Substitutions in a minibinder against a DUF2787 protein

A tryptophan on a β-strand, with tyrosines nearby and basic residues to one side, marked the binding site on the target, a DUF2787 domain-containing protein from Vibrionaceae. The binder was a helical protein of 93 residues.

Target sequence: MKRELLVHGKDLALPKSLHRHLEVVLDSFSLRADINRLSVNFRDISYYHRREGLHPVEMRFERDEDNRHIWKLVFIASFSYPDEHSPNVAPELYFNFKRGWFYQPDIQGCELARPQVIDLFTSWALAFCRQLRNQHFDDISANEIRT

Starting binder: SSQEFADYFSDLLDSEGGGGGQEEIKEELKEMAFRSPDLRSLVRSIRDRIEEAINSGTLSPRKRRKFEKAYDILAEALEEAEEEAEEEEEEDQ

A model of the two together, with the target as the first chain:
């Protein structure tokens, strides 16, 4: 049975094209039937080596309790190097759909349902969908999370 | 502002958790901090913003307790995740 995606909570919806592409991504993984939580990482490996290219993104999904083919989007996190000398990436954007909050280090955080956050997410999601459609991420991987 | 975020995040914790809900959020934060250095840096960044709010000005005793509670939840999750990561490394050796 094909995997279906729902967005956790009621504050935001994905653009339709991103929703469809993420369902395709979810269907591409071989997942154990007993796993209820999953992280998917979207990476452009050159970003870690040359600090050029696409910023890494992590999405967290959890399986619906009643419908085992349904996966709910829990959060989206993106990261970037804060400056050219930082040894590690740091948080850039964090959208938590399950808990209804948004966090960005430079602006701080707030509730997800603010109009400015909705506008930011929509713009981000359209750009991300373009990057995914154009196959700019060269490493898309799933990590199953027990308990 | 840092106080505005601290109010929002603290209220989120309180609305979820007059008991078991806070423990669930704490476990979620601990799992995020354990999972990868990237997610750990996110949890740490949130903790640091709460600390800024605590230090940034005059707070009523009630608001100070609220922010300190949120800080303590984040700090404990980070500490526990660090301890678990160290234990896993020792077992793999």

All structures were models, and every effect on binding was calculated rather than measured. Each mutant was made from the working design, the best so far, and compared with it. Below, substituted residues always belong to the binder, and the partners they touched to the target.

The first mutant had tyrosine in place of Phe5, phenylalanine in place of Leu12, tyrosine in place of Asp38 and glutamine in place of Leu42. Phe5 had touched Tyr103, Gln108 and Gly109; Leu12, Trp101; Asp38, Phe79 and Val89; and Leu42, Pro91, Tyr94 and Tyr103. Computed binding went far down, and no reliable complex emerged. Polar groups at 5 and 42 may have disrupted hydrophobic packing.

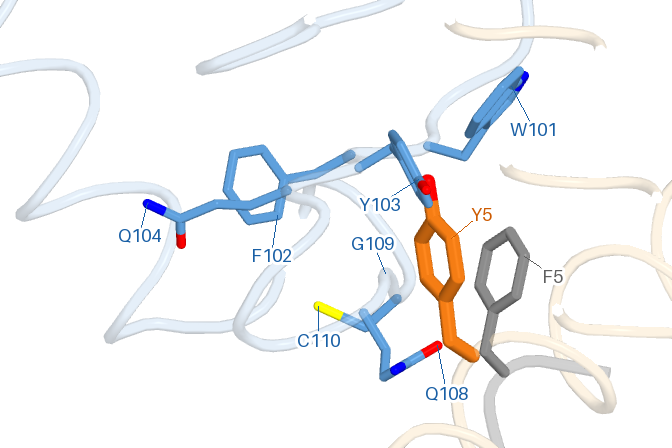
Tyrosine in place of Phe5, overlaid on the earlier pose near Tyr103, Gln108 and Gly109, with the old side chain gray, the new orange and target residues blue. Here and below, any dashes link polar atoms that lie close in one sampled model; the text goes by what most predictions agree on, which may be fewer bonds.

Next came valine in place of Arg35, which lay against Ile145 and near the like-charged Arg60, and methionine in place of Leu42, beside Pro91, Tyr94 and Tyr103. The mutant ranked about the same and was set aside. Valine still met Ile145, while methionine kept leucine's partners and reached Trp101, suggesting room for a flexible hydrophobic chain.

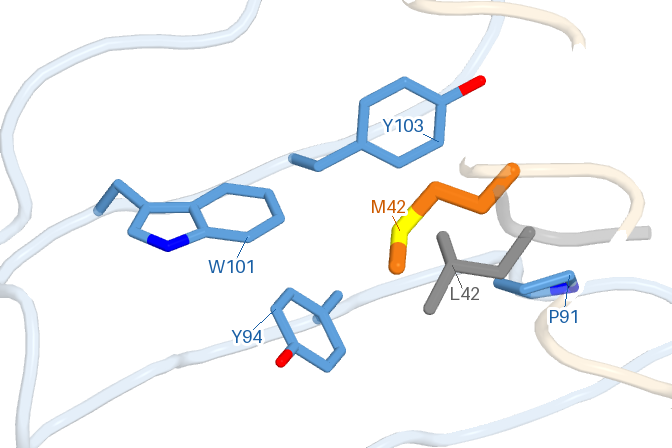
Methionine in place of Leu42, with Pro91, Tyr94, Trp101 and Tyr103.

Phenylalanine in place of Tyr8 was combined with aspartate in place of both Glu31 and Arg49. Tyr8 had packed against Trp101, Cys110 and Glu111 and hydrogen-bonded to the Gly100 backbone; Glu31 had paired with Arg37 and Arg60 and touched Ile145; Arg49 had rested on Tyr103. This better predicted binder became the working design. Phe8 kept the packing without the hydrogen bond, Asp31 kept the salt bridges, and Asp49 hydrogen-bonded to Tyr103. No one substitution could be credited.

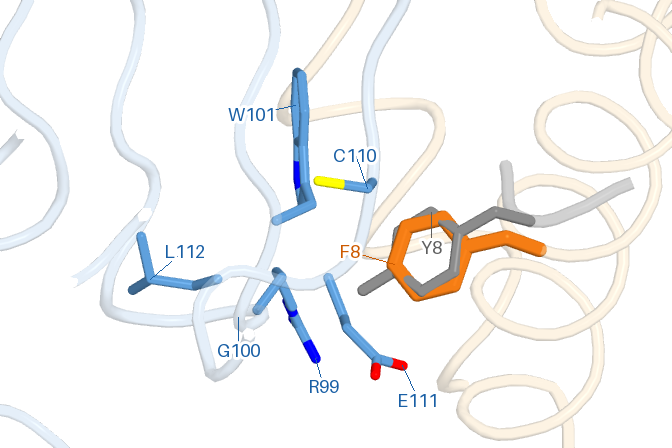
Phenylalanine in place of Tyr8, with Gly100, Trp101, Cys110 and Glu111.

Another mutant carried glutamine in place of Phe5, phenylalanine in place of Leu12 and asparagine in place of Asp31. The old residues had met, respectively, Tyr103 and Gly109, Arg99 and Trp101, and Arg37 and Arg60. It ranked far worse, with no dependable pose. Losing the ring at 5 or the charge at 31 could have been responsible.

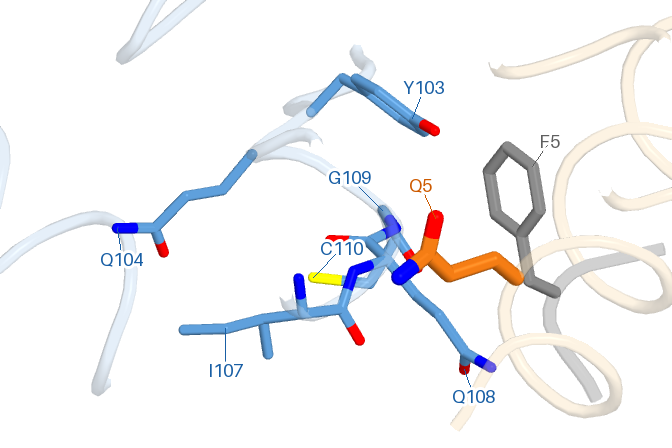
Glutamine in place of Phe5, overlaid on the earlier pose near Tyr103 and Gly109.

Tyrosine in place of Asp38, methionine in place of Ile46, asparagine in place of Asp49 and aspartate in place of Ser56 followed. Asp38 had touched Phe79 and Val89, Ile46 had touched Trp101 and Tyr103, Asp49 had bonded to Tyr103, and Ser56 had no lasting partner. Together they were expected to hurt. Those contacts survived, with Tyr38 adding Asn88 and Asn49 adding Gln108. The binder's Phe9 left Trp101, but the cause of the decline was unclear.

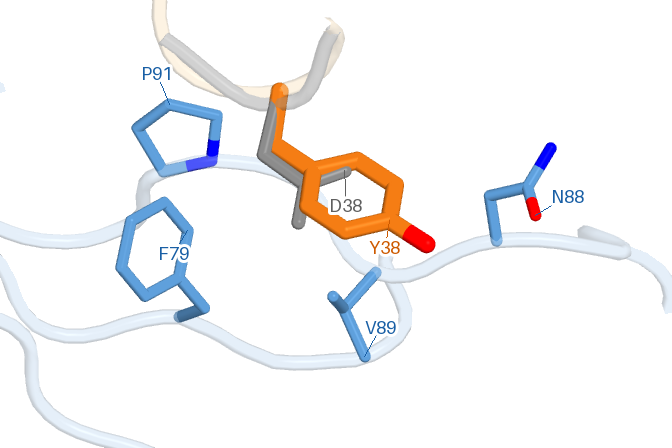
Tyrosine in place of Asp38, with Phe79, Asn88 and Val89.

Histidine in place of Ser2, which grazed Gln108, was paired with phenylalanine in place of Asp38, beside Phe79 and Val89. Computed binding hardly moved, and the working design stood. His2 packed against Gln108 and Phe38 added Asn88, so extra contact did not guarantee a gain.

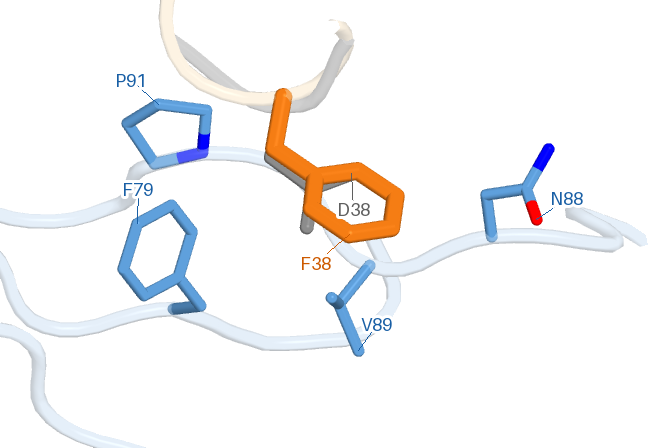
Phenylalanine in place of Asp38, with Phe79, Asn88 and Val89.

The next mutant had glutamate in place of Asp31, isoleucine in place of Leu39, leucine in place of Ser45 and phenylalanine in place of Asp49. Asp31 had paired with Arg37 and Arg60, Leu39 had touched Phe75, Phe79 and Tyr94, and Ser45 and Asp49 had hydrogen-bonded to Tyr103. It was a much poorer predicted binder and could not be placed with confidence. Branching near the backbone at 39, or lost polarity at 49, may have contributed.

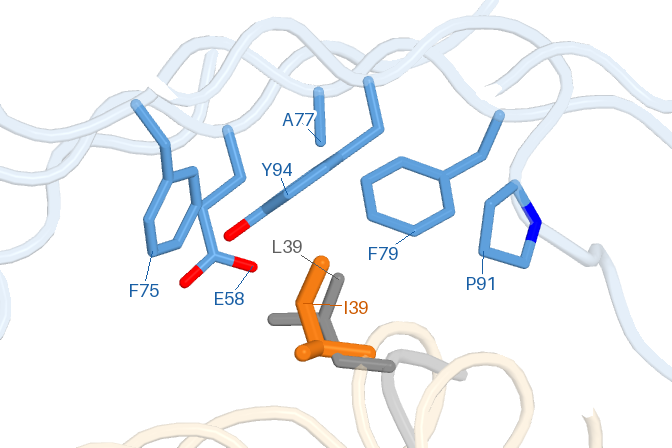
Isoleucine in place of Leu39, with Phe75, Phe79 and Tyr94.

Leucine in place of Asp38, against Phe79 and Val89, came with histidine in place of Ser45, which touched Tyr103 and shared a backbone hydrogen bond with it. Computed binding went up, and both were retained. Leu38 kept the same neighbors, while His45 packed against Tyr103 and Pro105. Leucine plausibly suited nonpolar surroundings better than a carboxylate did, although histidine's added packing could also explain the gain.

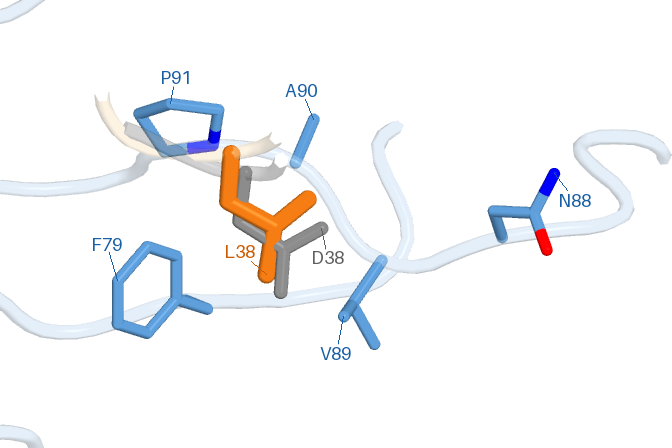
Leucine in place of Asp38, with Phe79 and Val89.

Phenylalanine in place of Leu12, which touched Arg99 and Trp101, was then tested alone. It was computed to be favorable and joined the working design. Phe12 packed against Trp101, probably a good aromatic match, and the binder's Ser1 and Glu4 gained contacts along the target's Ile107 to Gly109. The earlier losses involving Phe12 therefore probably arose from its companions.

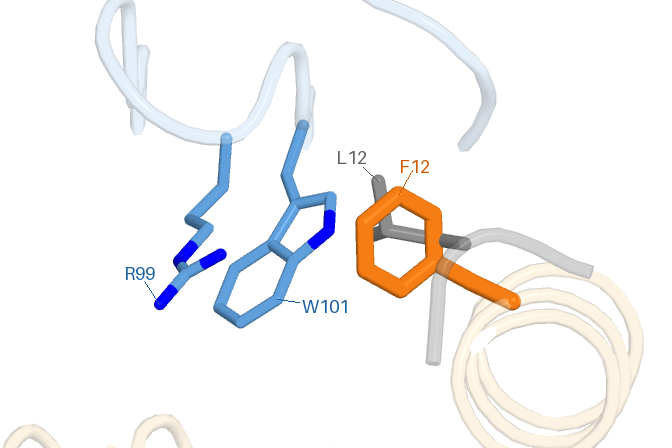
Phenylalanine in place of Leu12, with Arg99 and Trp101.

Asparagine in place of Ser1, leucine in place of Phe5 and threonine in place of Ser41 came together. Ser1 had bonded backbone to backbone with Ile107, Phe5 had touched Phe102, Tyr103 and Gly109, and Ser41 had brushed Phe79 and Pro91. Computed binding went down sharply. Asn1 lost the backbone bond, Leu5 lost Phe102, and Thr41 only grazed Pro91. The first helix may have been less securely seated.

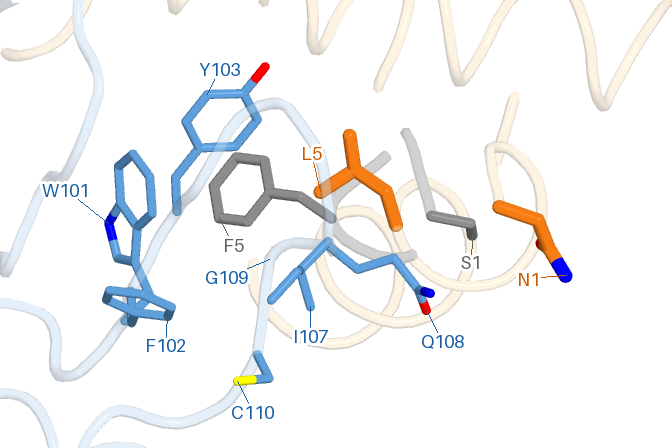
Leucine in place of Phe5 and asparagine in place of Ser1, with Phe102, Tyr103, Ile107 and Gly109.

Tyrosine in place of Asp31 altered only the partner of Arg37 and Arg60. The mutant ranked far worse and gave no credible pose. A bulky neutral ring could not form salt bridges, so lost charge, crowding or both were the likely cause.

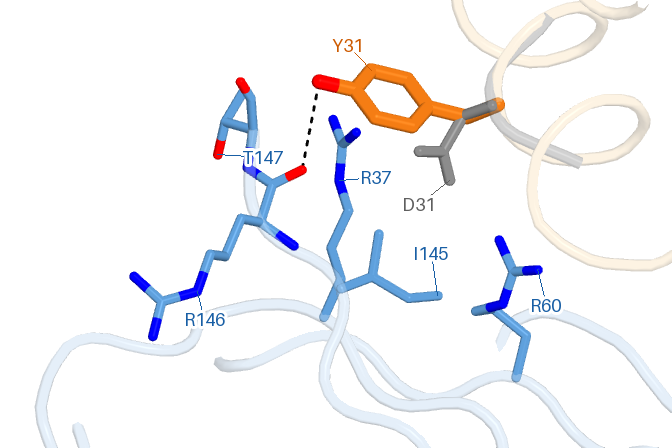
Tyrosine in place of Asp31, with Arg37 and Arg60.

A further mutant had leucine in place of Phe5, histidine in place of Phe8, alanine in place of Asp31 and glutamate in place of Ser41. Phe5 had met Phe102, Tyr103 and Gly109; Phe8, Trp101, Cys110 and Glu111; Asp31, the arginine pair; and Ser41, faintly, Phe79 and Pro91. The set was computed to be strongly unfavorable, leaving the pose uncertain. Hydrophobic packing and charge pairing probably suffered together.

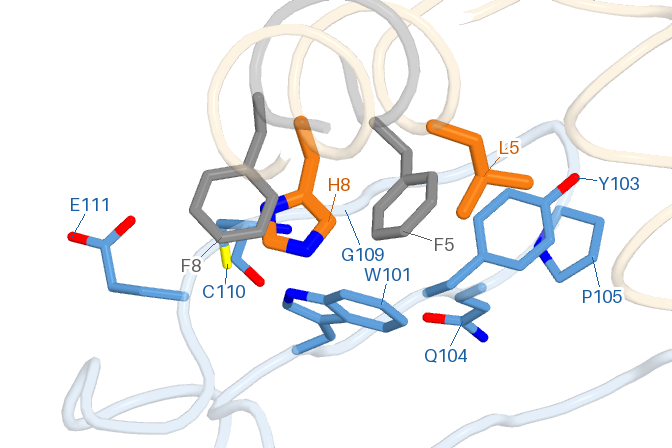
Histidine in place of Phe8 and leucine in place of Phe5, overlaid on the earlier pose near Trp101, Tyr103 and Cys110.

Glutamine in place of Glu28 changed a residue that formed salt bridges with Lys98 and Arg99. It was expected to hurt greatly. Gln28 managed only a hydrogen bond to Arg99. Because the side chains are nearly identical in shape, the negative charge appeared to be what mattered.

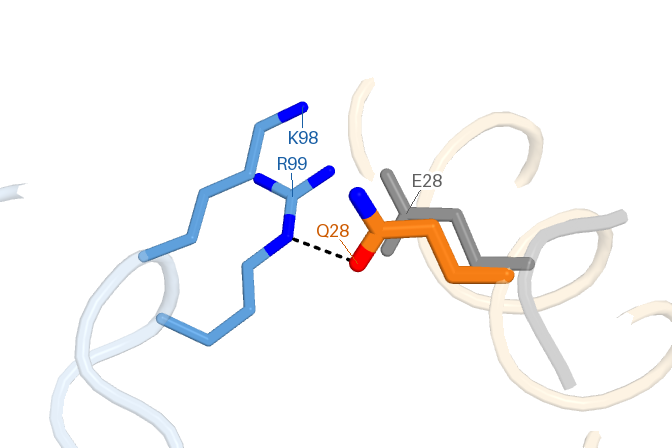
Glutamine in place of Glu28, with Lys98 and Arg99.

Tryptophan in place of Leu42 enlarged the residue lying against Pro91, Tyr94 and Tyr103. Computed binding went steeply down, and no trustworthy complex was found. A space that had accepted methionine was probably too tight for a rigid indole.

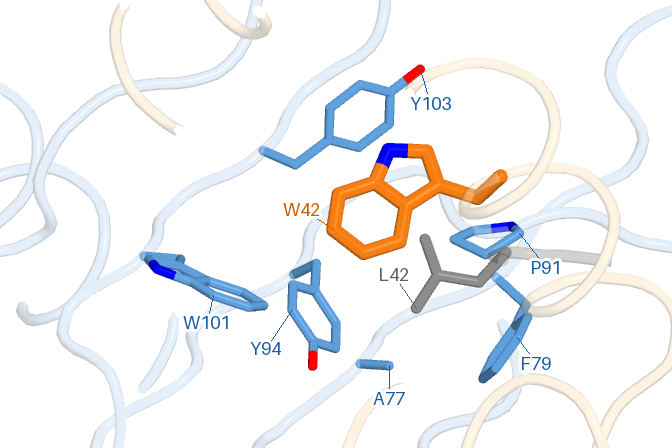
Tryptophan in place of Leu42, with Pro91, Tyr94 and Tyr103.

Histidine in place of Arg35 and alanine in place of Glu86 accompanied methionine in place of both Leu39 and Ile46. Arg35 had touched Ile145 near the like-charged Arg37, Leu39 had met Glu58 and Phe75, Ile46 had met Tyr103, and Glu86 had no steady partner. The mutant ranked better and became the working design. His35 kept Ile145, Met39 extended to Ala77, Phe79 and Tyr94, and Met46 added a backbone hydrogen bond to Tyr103. Fuller packing at 39 was a plausible but unisolated cause; removing Arg35 and introducing Met46 had each appeared earlier in mutants that brought no gain.

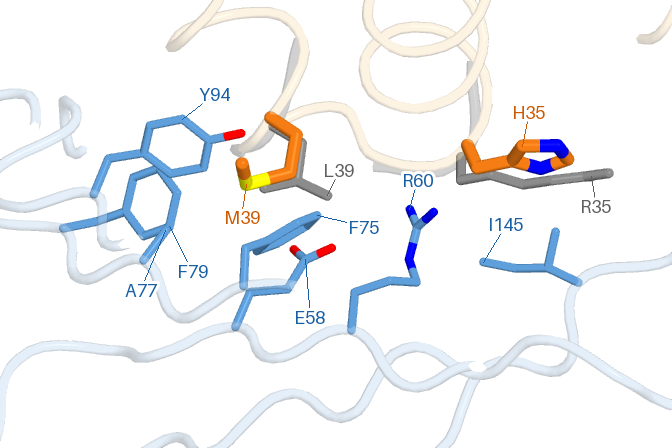
Methionine in place of Leu39 and histidine in place of Arg35, with Glu58, Phe75, Ala77, Phe79, Tyr94 and Ile145.

Glutamine in place of Glu24, which skimmed Arg99, was joined by arginine in place of Glu28, the partner of Lys98 and Arg99. The result was a poorer predicted binder. Gln24 made no stable contact, and Arg28 put positive charge beside both basic residues, presumably exchanging attraction for repulsion.

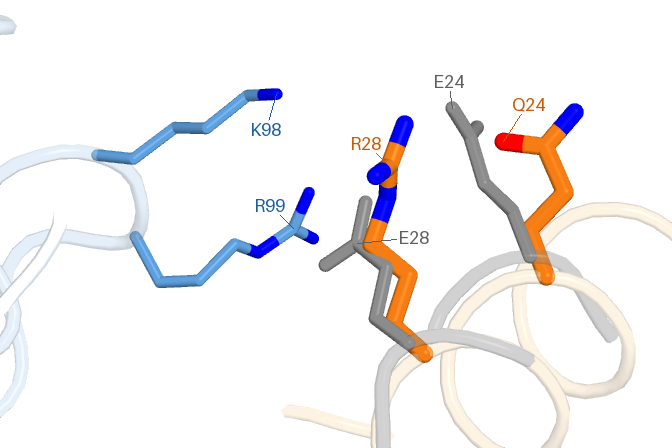
Arginine in place of Glu28 and glutamine in place of Glu24, with Lys98 and Arg99.

Tyrosine in place of Phe8, glutamate in place of Asp31 and lysine in place of Asp49 were tried together. Phe8 had touched Trp101 and Gly109 to Glu111, Asp31 had paired with Arg37 and Arg60, and Asp49 had hydrogen-bonded to Tyr103 and the backbone of the like-charged Asp106. Computed binding went down. Tyr8 and Glu31 kept those partners, while Lys49 traded the hydrogen bonds for a salt bridge with Asp106. The binder's Ile25 and Met32 also lost packing, which the new bridge apparently did not offset.

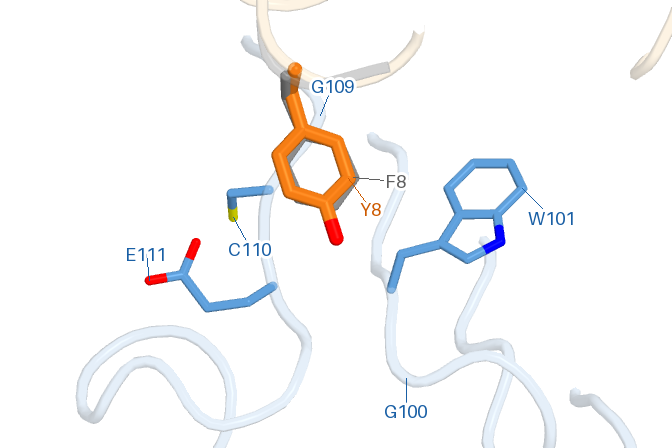
Tyrosine in place of Phe8, with Trp101, Gly109, Cys110 and Glu111.

Alanine in place of Glu4 shortened a side chain resting on Gln108. It was computed to be roughly neutral and was not adopted. Ala4 only brushed Ile107, Gln108 and Gly109, suggesting that glutamate's packing contributed little.

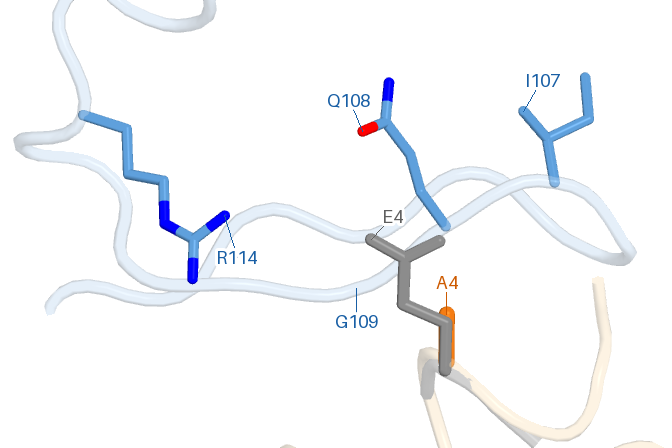
Alanine in place of Glu4, with Ile107, Gln108 and Gly109.

The best design was thus the one that introduced Met39. It ranked far better than the start, had a confidently modelled interface, and carried the substituted residues Phe8, Phe12, Asp31, His35, Leu38, Met39, His45, Met46, Asp49 and Ala86.

Final binder: SSQEFADFFSDFLDSEGGGGGQEEIKEELKDMAFHSPLMRSLVRHMRDDIEEAINSGTLSPRKRRKFEKAYDILAEALEEAEEEAAEEEEEDQ

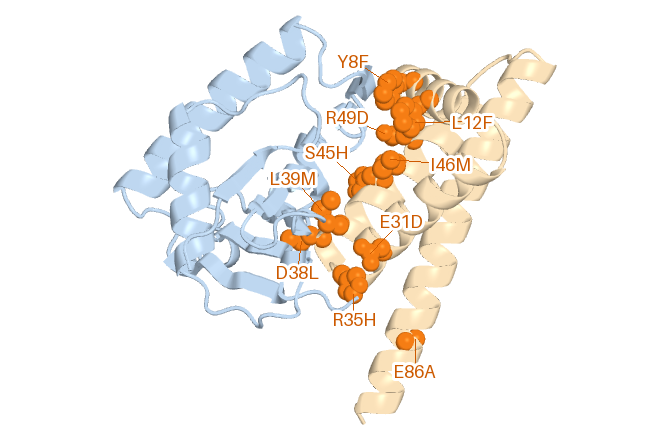
The final complex, with the target pale blue, the binder pale orange and side chains differing from the start as orange spheres.

The predictions favored aromatic packing around the target's Trp101 and Tyr103, supplied by binder phenylalanines at 5, 8, 9 and 12. Only Phe12's benefit was isolated, but every mutant lacking Phe5 ranked far worse. They also favored acids at binder position 28, facing the target's Lys98 and Arg99, and at 31, facing its Arg37 and Arg60.

Over the target's Phe75, Phe79, Pro91 and Tyr94, the preferred binder side chains were aliphatic: leucine at 38, methionine at 39, and leucine or methionine at 42. His45, Met46 and Asp49 suited the target's Tyr103 region, though their support came only from combined substitutions. The changes to avoid, by these predictions, were loss of negative charge at 28 or 31, loss of phenylalanine at 5, and a bulky ring at 42.